# Side-chain replacements in a minibinder against a Microbispora monooxygenase

The target is the antibiotic biosynthesis monooxygenase from Microbispora.

Target sequence: MLAVIRYSVPGARTEEFATQARAILDLLAAQPGYLRGRLGRAVDEPALWALVSEWEGAGHYRRALSAARMEMYPLMTLMINEPGAFEEVYTPPGAGVNAGTTGSGTTGRGTTGKA

Starting binder sequence: GMSGRERRERRERLERELAAFLRFFRWMEREMAGLRKENEGASEERRERDLRRAREEYAQFMAILERMKRELAGV

Predicted structure:
């Protein structure tokens, strides 16, 4: 499952926010069922940030969020209180699926392999 | 010795922090409610453990809320 937590961060608080947000993500990354995570900033809106994480299941995320609540508390004034938990409805086929399964199909790919 | 202006500024800051805490608490509750729907198939033992944890978290948040209310009352 995916989790997205959004923040609206005044420019003057950027370093304070980034320091605390990294600490939150590091804490989440140490929890059971964590798969990956990223701290991102909106390309077109410099005040908008997203803390993104992926989990084996909703229960894993819930327990991790519980463990992180006190680390999240200092940033509560900046938090955008939208729903953060998303189930994965679709993942495109072919992401890493053919990497190493055939071992032979790669020779024509980089040059002219058109029919 | 705070001035009247400094006292108003402190009160306004504390009021904003209290409002943010309440929004954060409600957000946490919504997150937990949605995740409970996805855990309906979980074992009874896991459900009981999760409920116990949720009660402890609620009590901790309520203690923070009461502290903030006392600070605001002192301004």
């Amino acid at each position: 499952m995916l989790a997205v937590i959004r923040y609206s961060v005044p420019g003057a608080r950027t370093e304070e926010f980034a320091t605390q947000a990294r600490a939150i993500l590091d804490l989440l990354a140490a929890q059971p069922g964590y798969l990956r995570g990223r701290l991102g900033r909106a390309v077109d809106e410099p005040a908008l940030w997203a803390l993104v994480s992926e989990w084996e299941g909703a229960g894993h995320y819930r327990r991790a969020l519980s463990a992180a609540r006190m680390e999240m508390y200092p940033l509560m004034t900046l938090m955008i209180n939208e729903p953060g938990a998303f189930e994965e409805v679709y993942t495109p086929p072919g992401a890493g699926v053919n990497a190493g399964t055939t071992g032979s199909g790669t020779t024509g790919r980089g040059t002219t392999g058109k029919a | 010795g705070m001035s009247g202006r400094e006292r108003r500024e402190r009160r306004e800051r504390l009021e904003r922090e209290l409002a943010a805490f309440l929004r954060f608490f409600r957000w946490m509750e919504r997150e937990m409610a949605g995740l409970r729907k996805e855990n309906e198939g979980a074992s009874e033992e896991r459900r009981e453990r999760d409920l116990r944890r949720a009660r402890e978290e609620y009590a901790q948040f309520m203690a923070i809320l009461e502290r903030m209310k006392r600070e605001l009352a002192g301004v």

All structures and outcomes here are computed predictions, with no binding measurements behind them.

## The middle of helix 1

Trial 1 makes the replacement M28K in the starting binder and is predicted to be severely damaging. Binder M28 lies against target L65 and R69, whereas the lysine variant cannot be placed reliably on the target. A positive charge is probably unwelcome between a leucine and an arginine, and M28 stays.

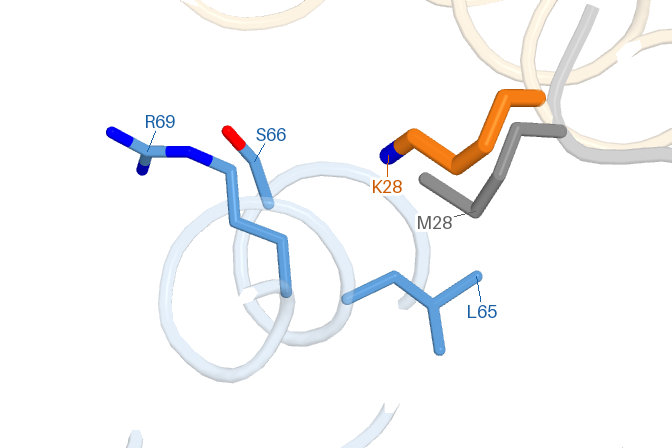
M28K beside target L65, S66 and R69, with the old side chain in gray, the new one in orange and target residues in blue. Each close-up shows one of several predicted models, with close polar atoms joined by dashes; the text goes by what most predictions agree on, which may be fewer bonds.

Trial 2, W27N, comes out far behind the starting design in the prediction. The binder's tryptophan touches target I5, L65, M72, M79 and N81 and donates a hydrogen bond to the backbone of E82. With asparagine, no dependable binding mode emerges, perhaps because this small polar side chain covers the largely nonpolar patch poorly. The replacement is dropped.

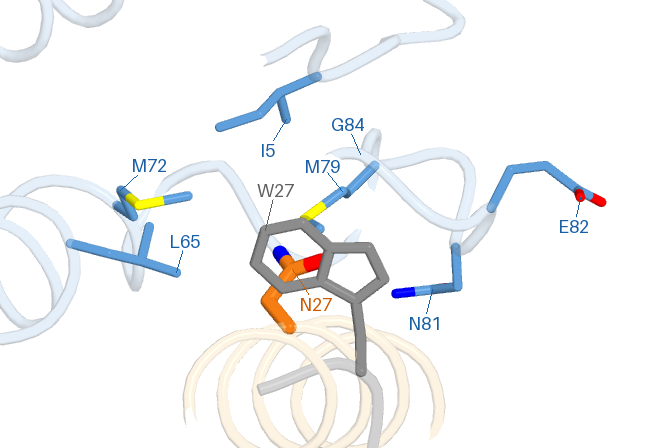
W27N laid onto the earlier design's pose, with target I5, L65, M72, M79, N81, E82 and G84.

## Helix 2

With R53M in trial 3, predicted affinity increases over the starting design. Binder R53 only grazes target R63 and S66, while methionine settles against both. The likely benefit is that a positive charge near R63 gives way to a neutral, flexible chain that can lie along the arginine's aliphatic stem. The R53M variant becomes the best design so far.

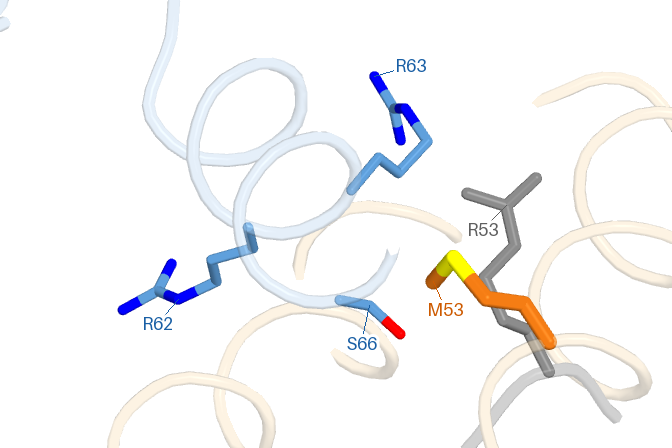
R53M with target R62, R63 and S66.

## Along the binding face of helix 1

Trial 4 introduces A20S, and the variant is expected to be a weaker binder than the best design so far. Binder A20 touches target M76 and T77, but serine keeps only T77. Elsewhere, binder M68 loses contact with target Y73. A hydroxyl may suit the neighbourhood of M76 less well than a plain methyl group, and serine is also less inclined to form a helix. A20 is retained.

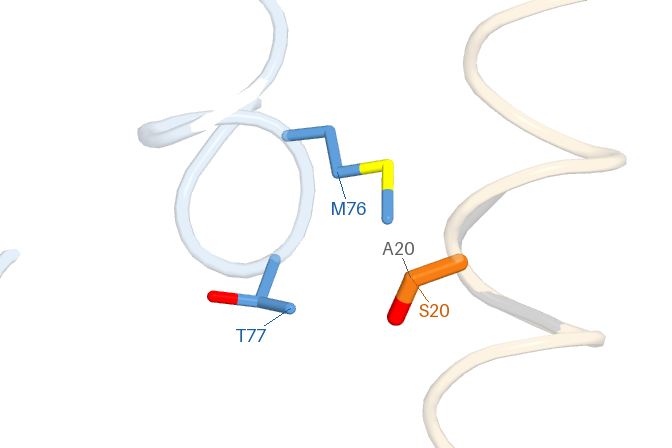
A20S with target M76 and T77.

In trial 5, R23L comes out behind in the prediction. Binder R23 brushes target N81, whereas leucine rests on target M76 and the binder shifts. Binder F24 and W27 gain contacts with target R69 and M76, respectively, and binder R30 forms a hydrogen bond to target N81. In exchange, binder A20, F21 and F24 lose their respective contacts with target T77, M76 and M79. The new hydrophobic contact seems to come at the expense of better packing nearby, so R23 stays.

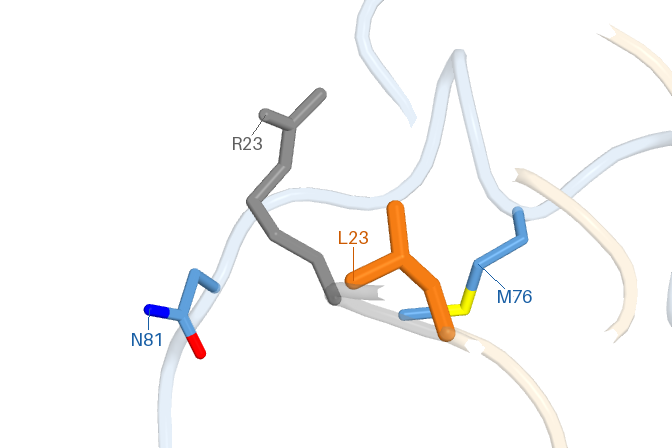
R23L with target M76 and N81.

Trial 6 tests L35E, and predicted affinity decreases sharply. In the best design so far, binder L35 leans on target R62 and R63. Glutamate might seem a natural partner for arginines, yet the variant has no well-defined position on the target. The leucine probably uses the nonpolar stems of those side chains, a role that a carboxylate fills poorly. L35 is kept.

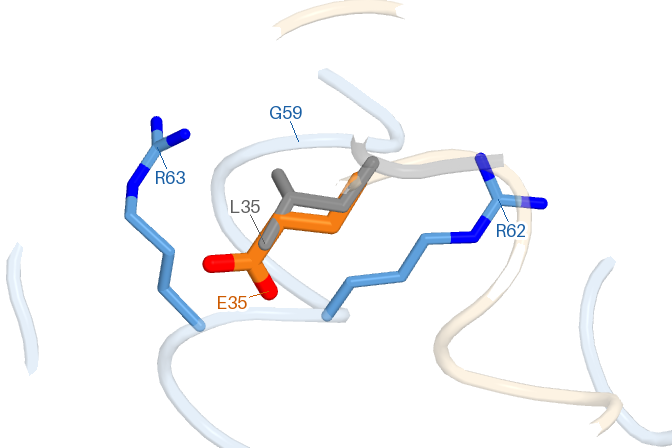
L35E with target G59, R62 and R63.

F24M, in trial 7, is predicted to be highly damaging. The ring of binder F24 nestles among target M72, Y73, M76 and M79, and with methionine the modelled complex becomes uncertain. Since both side chains are hydrophobic, this methionine-rich site appears to need the breadth and rigidity of the ring as well. F24 remains.

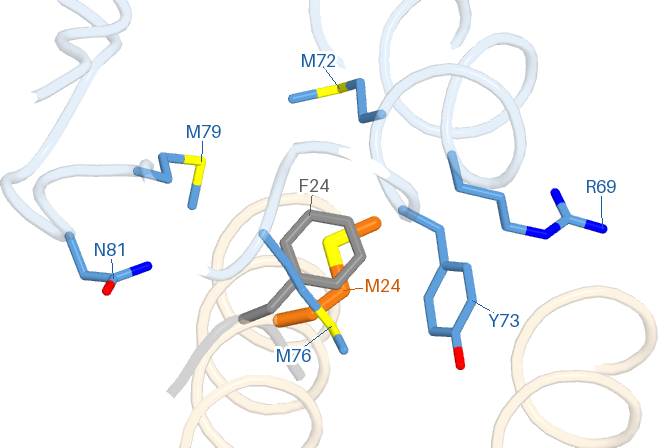
F24M laid onto the earlier design's pose, with target R69, M72, Y73, M76, M79 and N81.

Trial 8, W27H, comes out ahead in the prediction. Of the tryptophan's contacts with target I5, L65, M72, M79 and N81, histidine keeps only M79, and the hydrogen bond to the E82 backbone goes too. Binder L35 gains contact with target G59, while binder E31 loses its hydrogen bond to the backbone of target G84 and binder M32 parts from target R62.

These changes, mostly losses, do not explain the gain. Taken with W27N, they suggest that a flat aromatic ring matters here more than tryptophan's full bulk. W27H joins R53M in the best design so far.

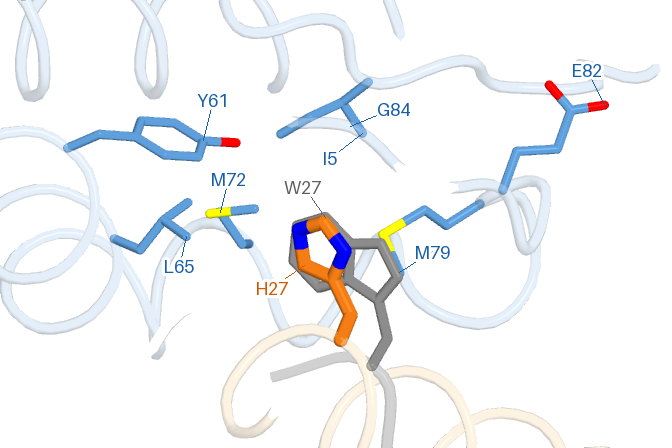
W27H with target I5, Y61, L65, M72, M79, E82 and G84.

## The interface edge at binder position 34

Trial 9 makes the replacement G34Y, which is expected to give a much weaker binder. Binder G34, on helix 1, has no lasting contact with the target, and the tyrosine variant finds no convincing way to dock. Crowding by the large ring is one possibility, although the contacts do not establish it. G34 stays.

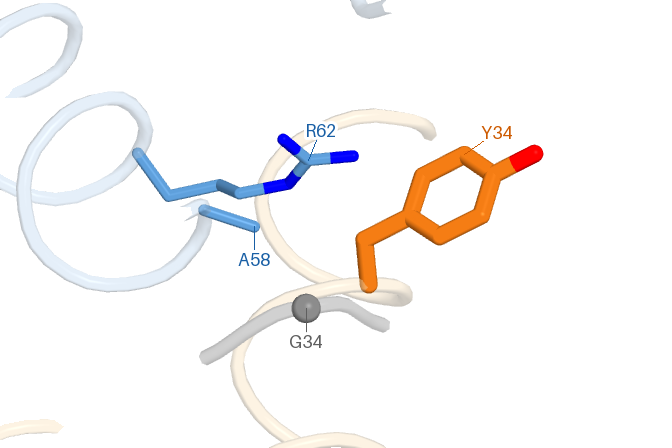
G34Y with target A58 and R62.

Trial 10 tries G34A, and predicted affinity again decreases steeply. Where glycine makes no steady contact, adding just a methyl group leaves the binder's placement unresolved, even though alanine normally favors a helix. Tyrosine's size alone therefore cannot account for both results. The site may have no room for any side chain, or it may depend on glycine's backbone freedom. Glycine is kept.

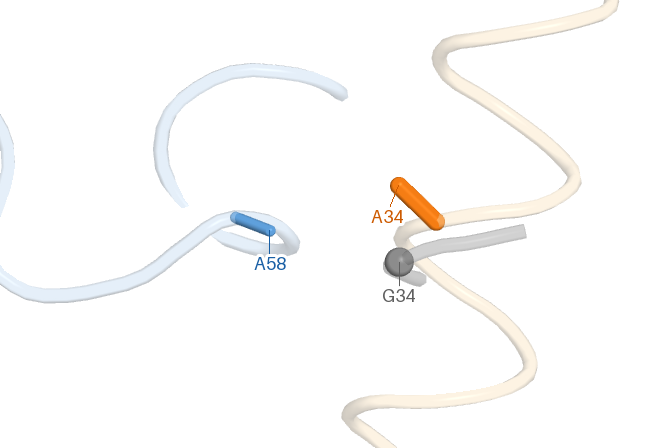
G34A laid onto the earlier design's pose, with target A58.

## Helix 1 opposite target R62 to M72

M28F, in trial 11, is predicted to be advantageous. Phenylalanine preserves the contacts of binder M28 with target L65 and R69 and also reaches M72. The ring plausibly fills this hydrophobic space more fully and offers a flat face to the arginine, a reading that also fits the poor predicted result for lysine. M28F is carried forward with W27H and R53M.

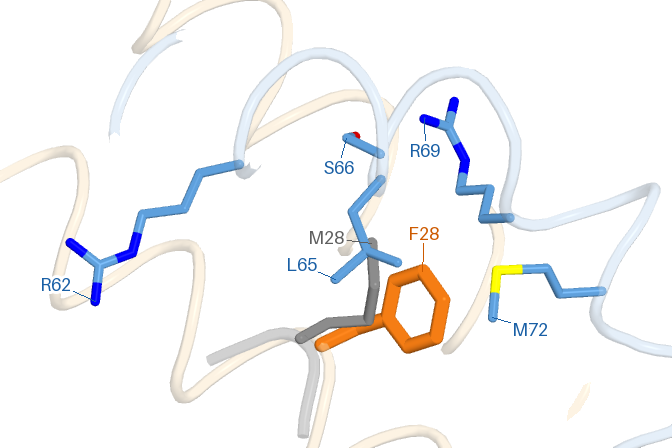
M28F with target R62, L65, S66, R69 and M72.

Trial 12 applies L35E to this updated design, and it comes out far behind in the prediction. Binder L35 now sits against target G59 and R62, and glutamate once more leaves the complex without a reliable arrangement. The same result in two backgrounds strengthens the inference that this position needs nonpolar packing more than a complementary charge. L35 stays.

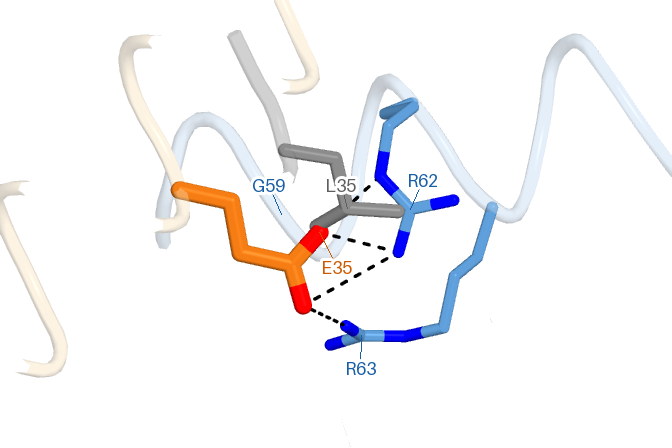
L35E in the updated design, with target G59, R62 and R63.

In trial 13, E31F is predicted to be strongly damaging. Binder E31 lies along target R62 and L65 and forms a salt bridge with R62, while the phenylalanine variant has no settled bound position. A ring could in principle suit L65, but it gives up the charge pairing and may be too bulky. The replacement is set aside.

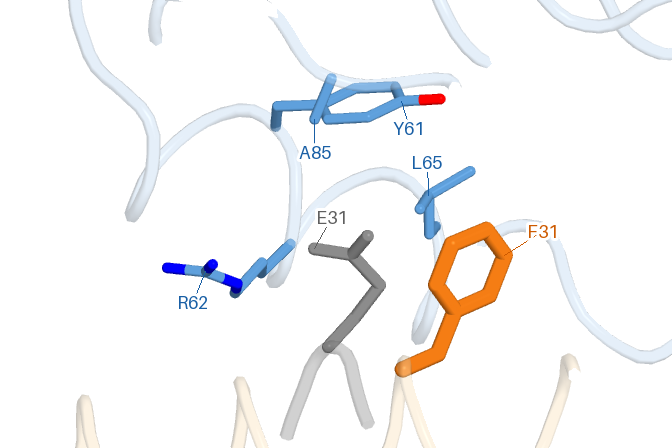
E31F with target Y61, R62, L65 and A85.

The E31D variant of trial 14 is expected to be a far weaker binder than the best design so far. Aspartate keeps the negative charge, yet the docking again becomes uncertain. Being one methylene shorter, it may be unable to pair with target R62 while also touching L65. Together, the two replacements suggest that both charge and reach matter, and E31 is retained.

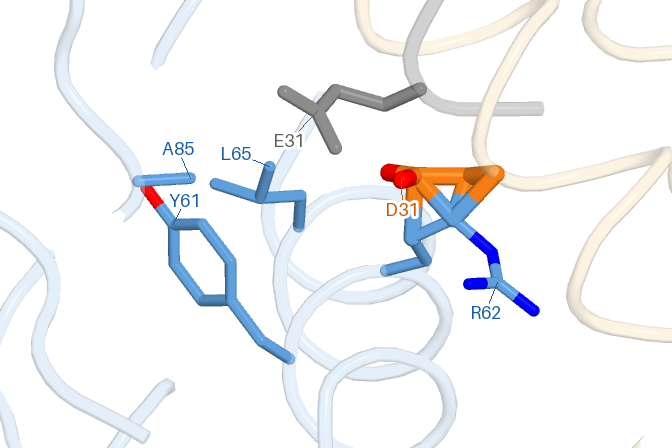
E31D with target Y61, R62, L65 and A85.

## Helix 1 near target Y73 to N81

Trial 15 introduces F21Q, and predicted affinity decreases greatly. Binder F21 presses against target Y73 and M76, whereas glutamine yields no trustworthy model of the complex. A polar amide is probably a poor substitute for a ring next to these aromatic and sulfur-containing side chains. F21 stays.

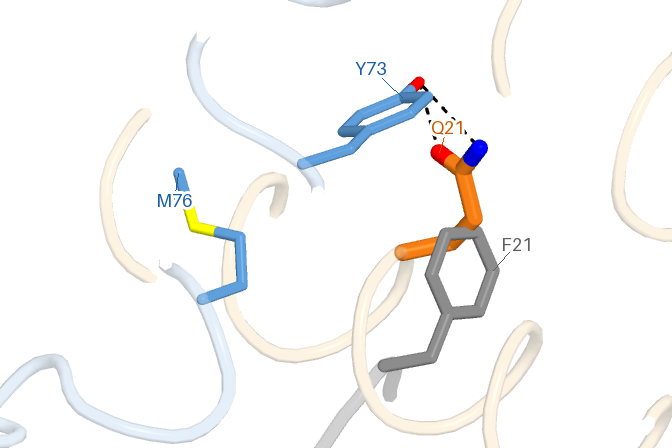
F21Q with target Y73 and M76.

R26Q, in trial 16, is predicted to be tolerated, coming out about level with the best design so far. Neither arginine nor glutamine makes a persistent contact with the target, which is consistent with the charge mattering little here. With no clear gain, R26 is kept.

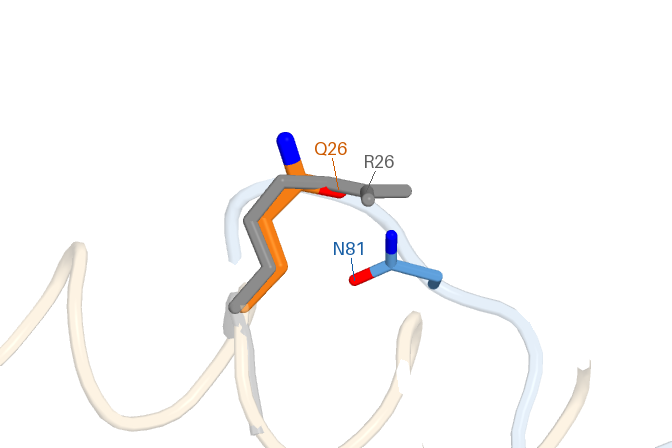
R26Q with target N81.

## The whole interface

The best design overall carries W27H, M28F and R53M. It comes out far ahead of the starting design in the prediction, and its interface is modelled with confidence.

Final binder sequence: GMSGRERRERRERLERELAAFLRFFRHFEREMAGLRKENEGASEERRERDLRMAREEYAQFMAILERMKRELAGV

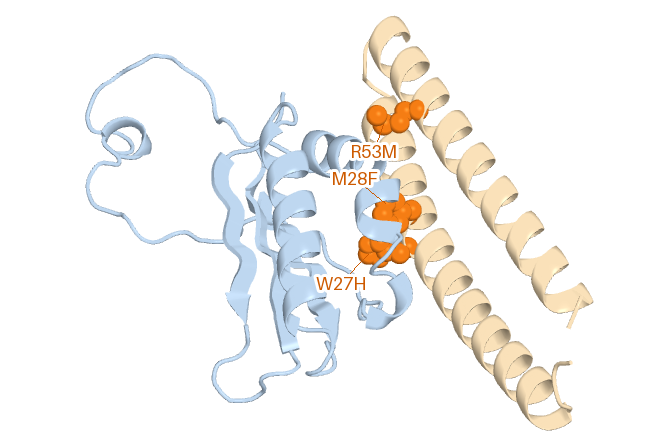
The final complex, with the target in pale blue, the binder in pale orange and the side chains changed by W27H, M28F and R53M as orange spheres.

The predictions favor a row of aromatic side chains on binder helix 1, facing the target's methionine-rich surface. Binder F21 meets target Y73 and M76, F24 sits among target M72, Y73, M76 and M79, and F28 spans target L65, R69 and M72. At binder position 27, beside target M79, compact histidine is preferred to tryptophan, while asparagine fares far worse. At binder position 20, next to target T77, alanine is preferred to serine.

Around target R62 and R63, the predictions favor a specific mix of acidic and nonpolar side chains: glutamate at binder position 31, leucine at 35 and methionine at 53, with glycine at 34. The final model also pairs binder E38 with target R62 and binder D50 with target R63. Further along helix 2, binder E57, Q60 and R67 form hydrogen bonds to target S66, R69 and Y73, respectively, and binder F61 and I64 add nonpolar contacts. No trial tests these supporting positions.

The changes to avoid, according to the predictions, are an amide at binder position 21 or 27, methionine for the ring at 24, a positive charge at 28, a shorter acid or an aromatic ring at 31, even a small side chain at 34, and leucine at 23, which shifts the binder. Nearby target arginines are not enough reason to add an acid: the predictions favor glutamate at binder position 31 but strongly prefer leucine one helical turn away, at 35.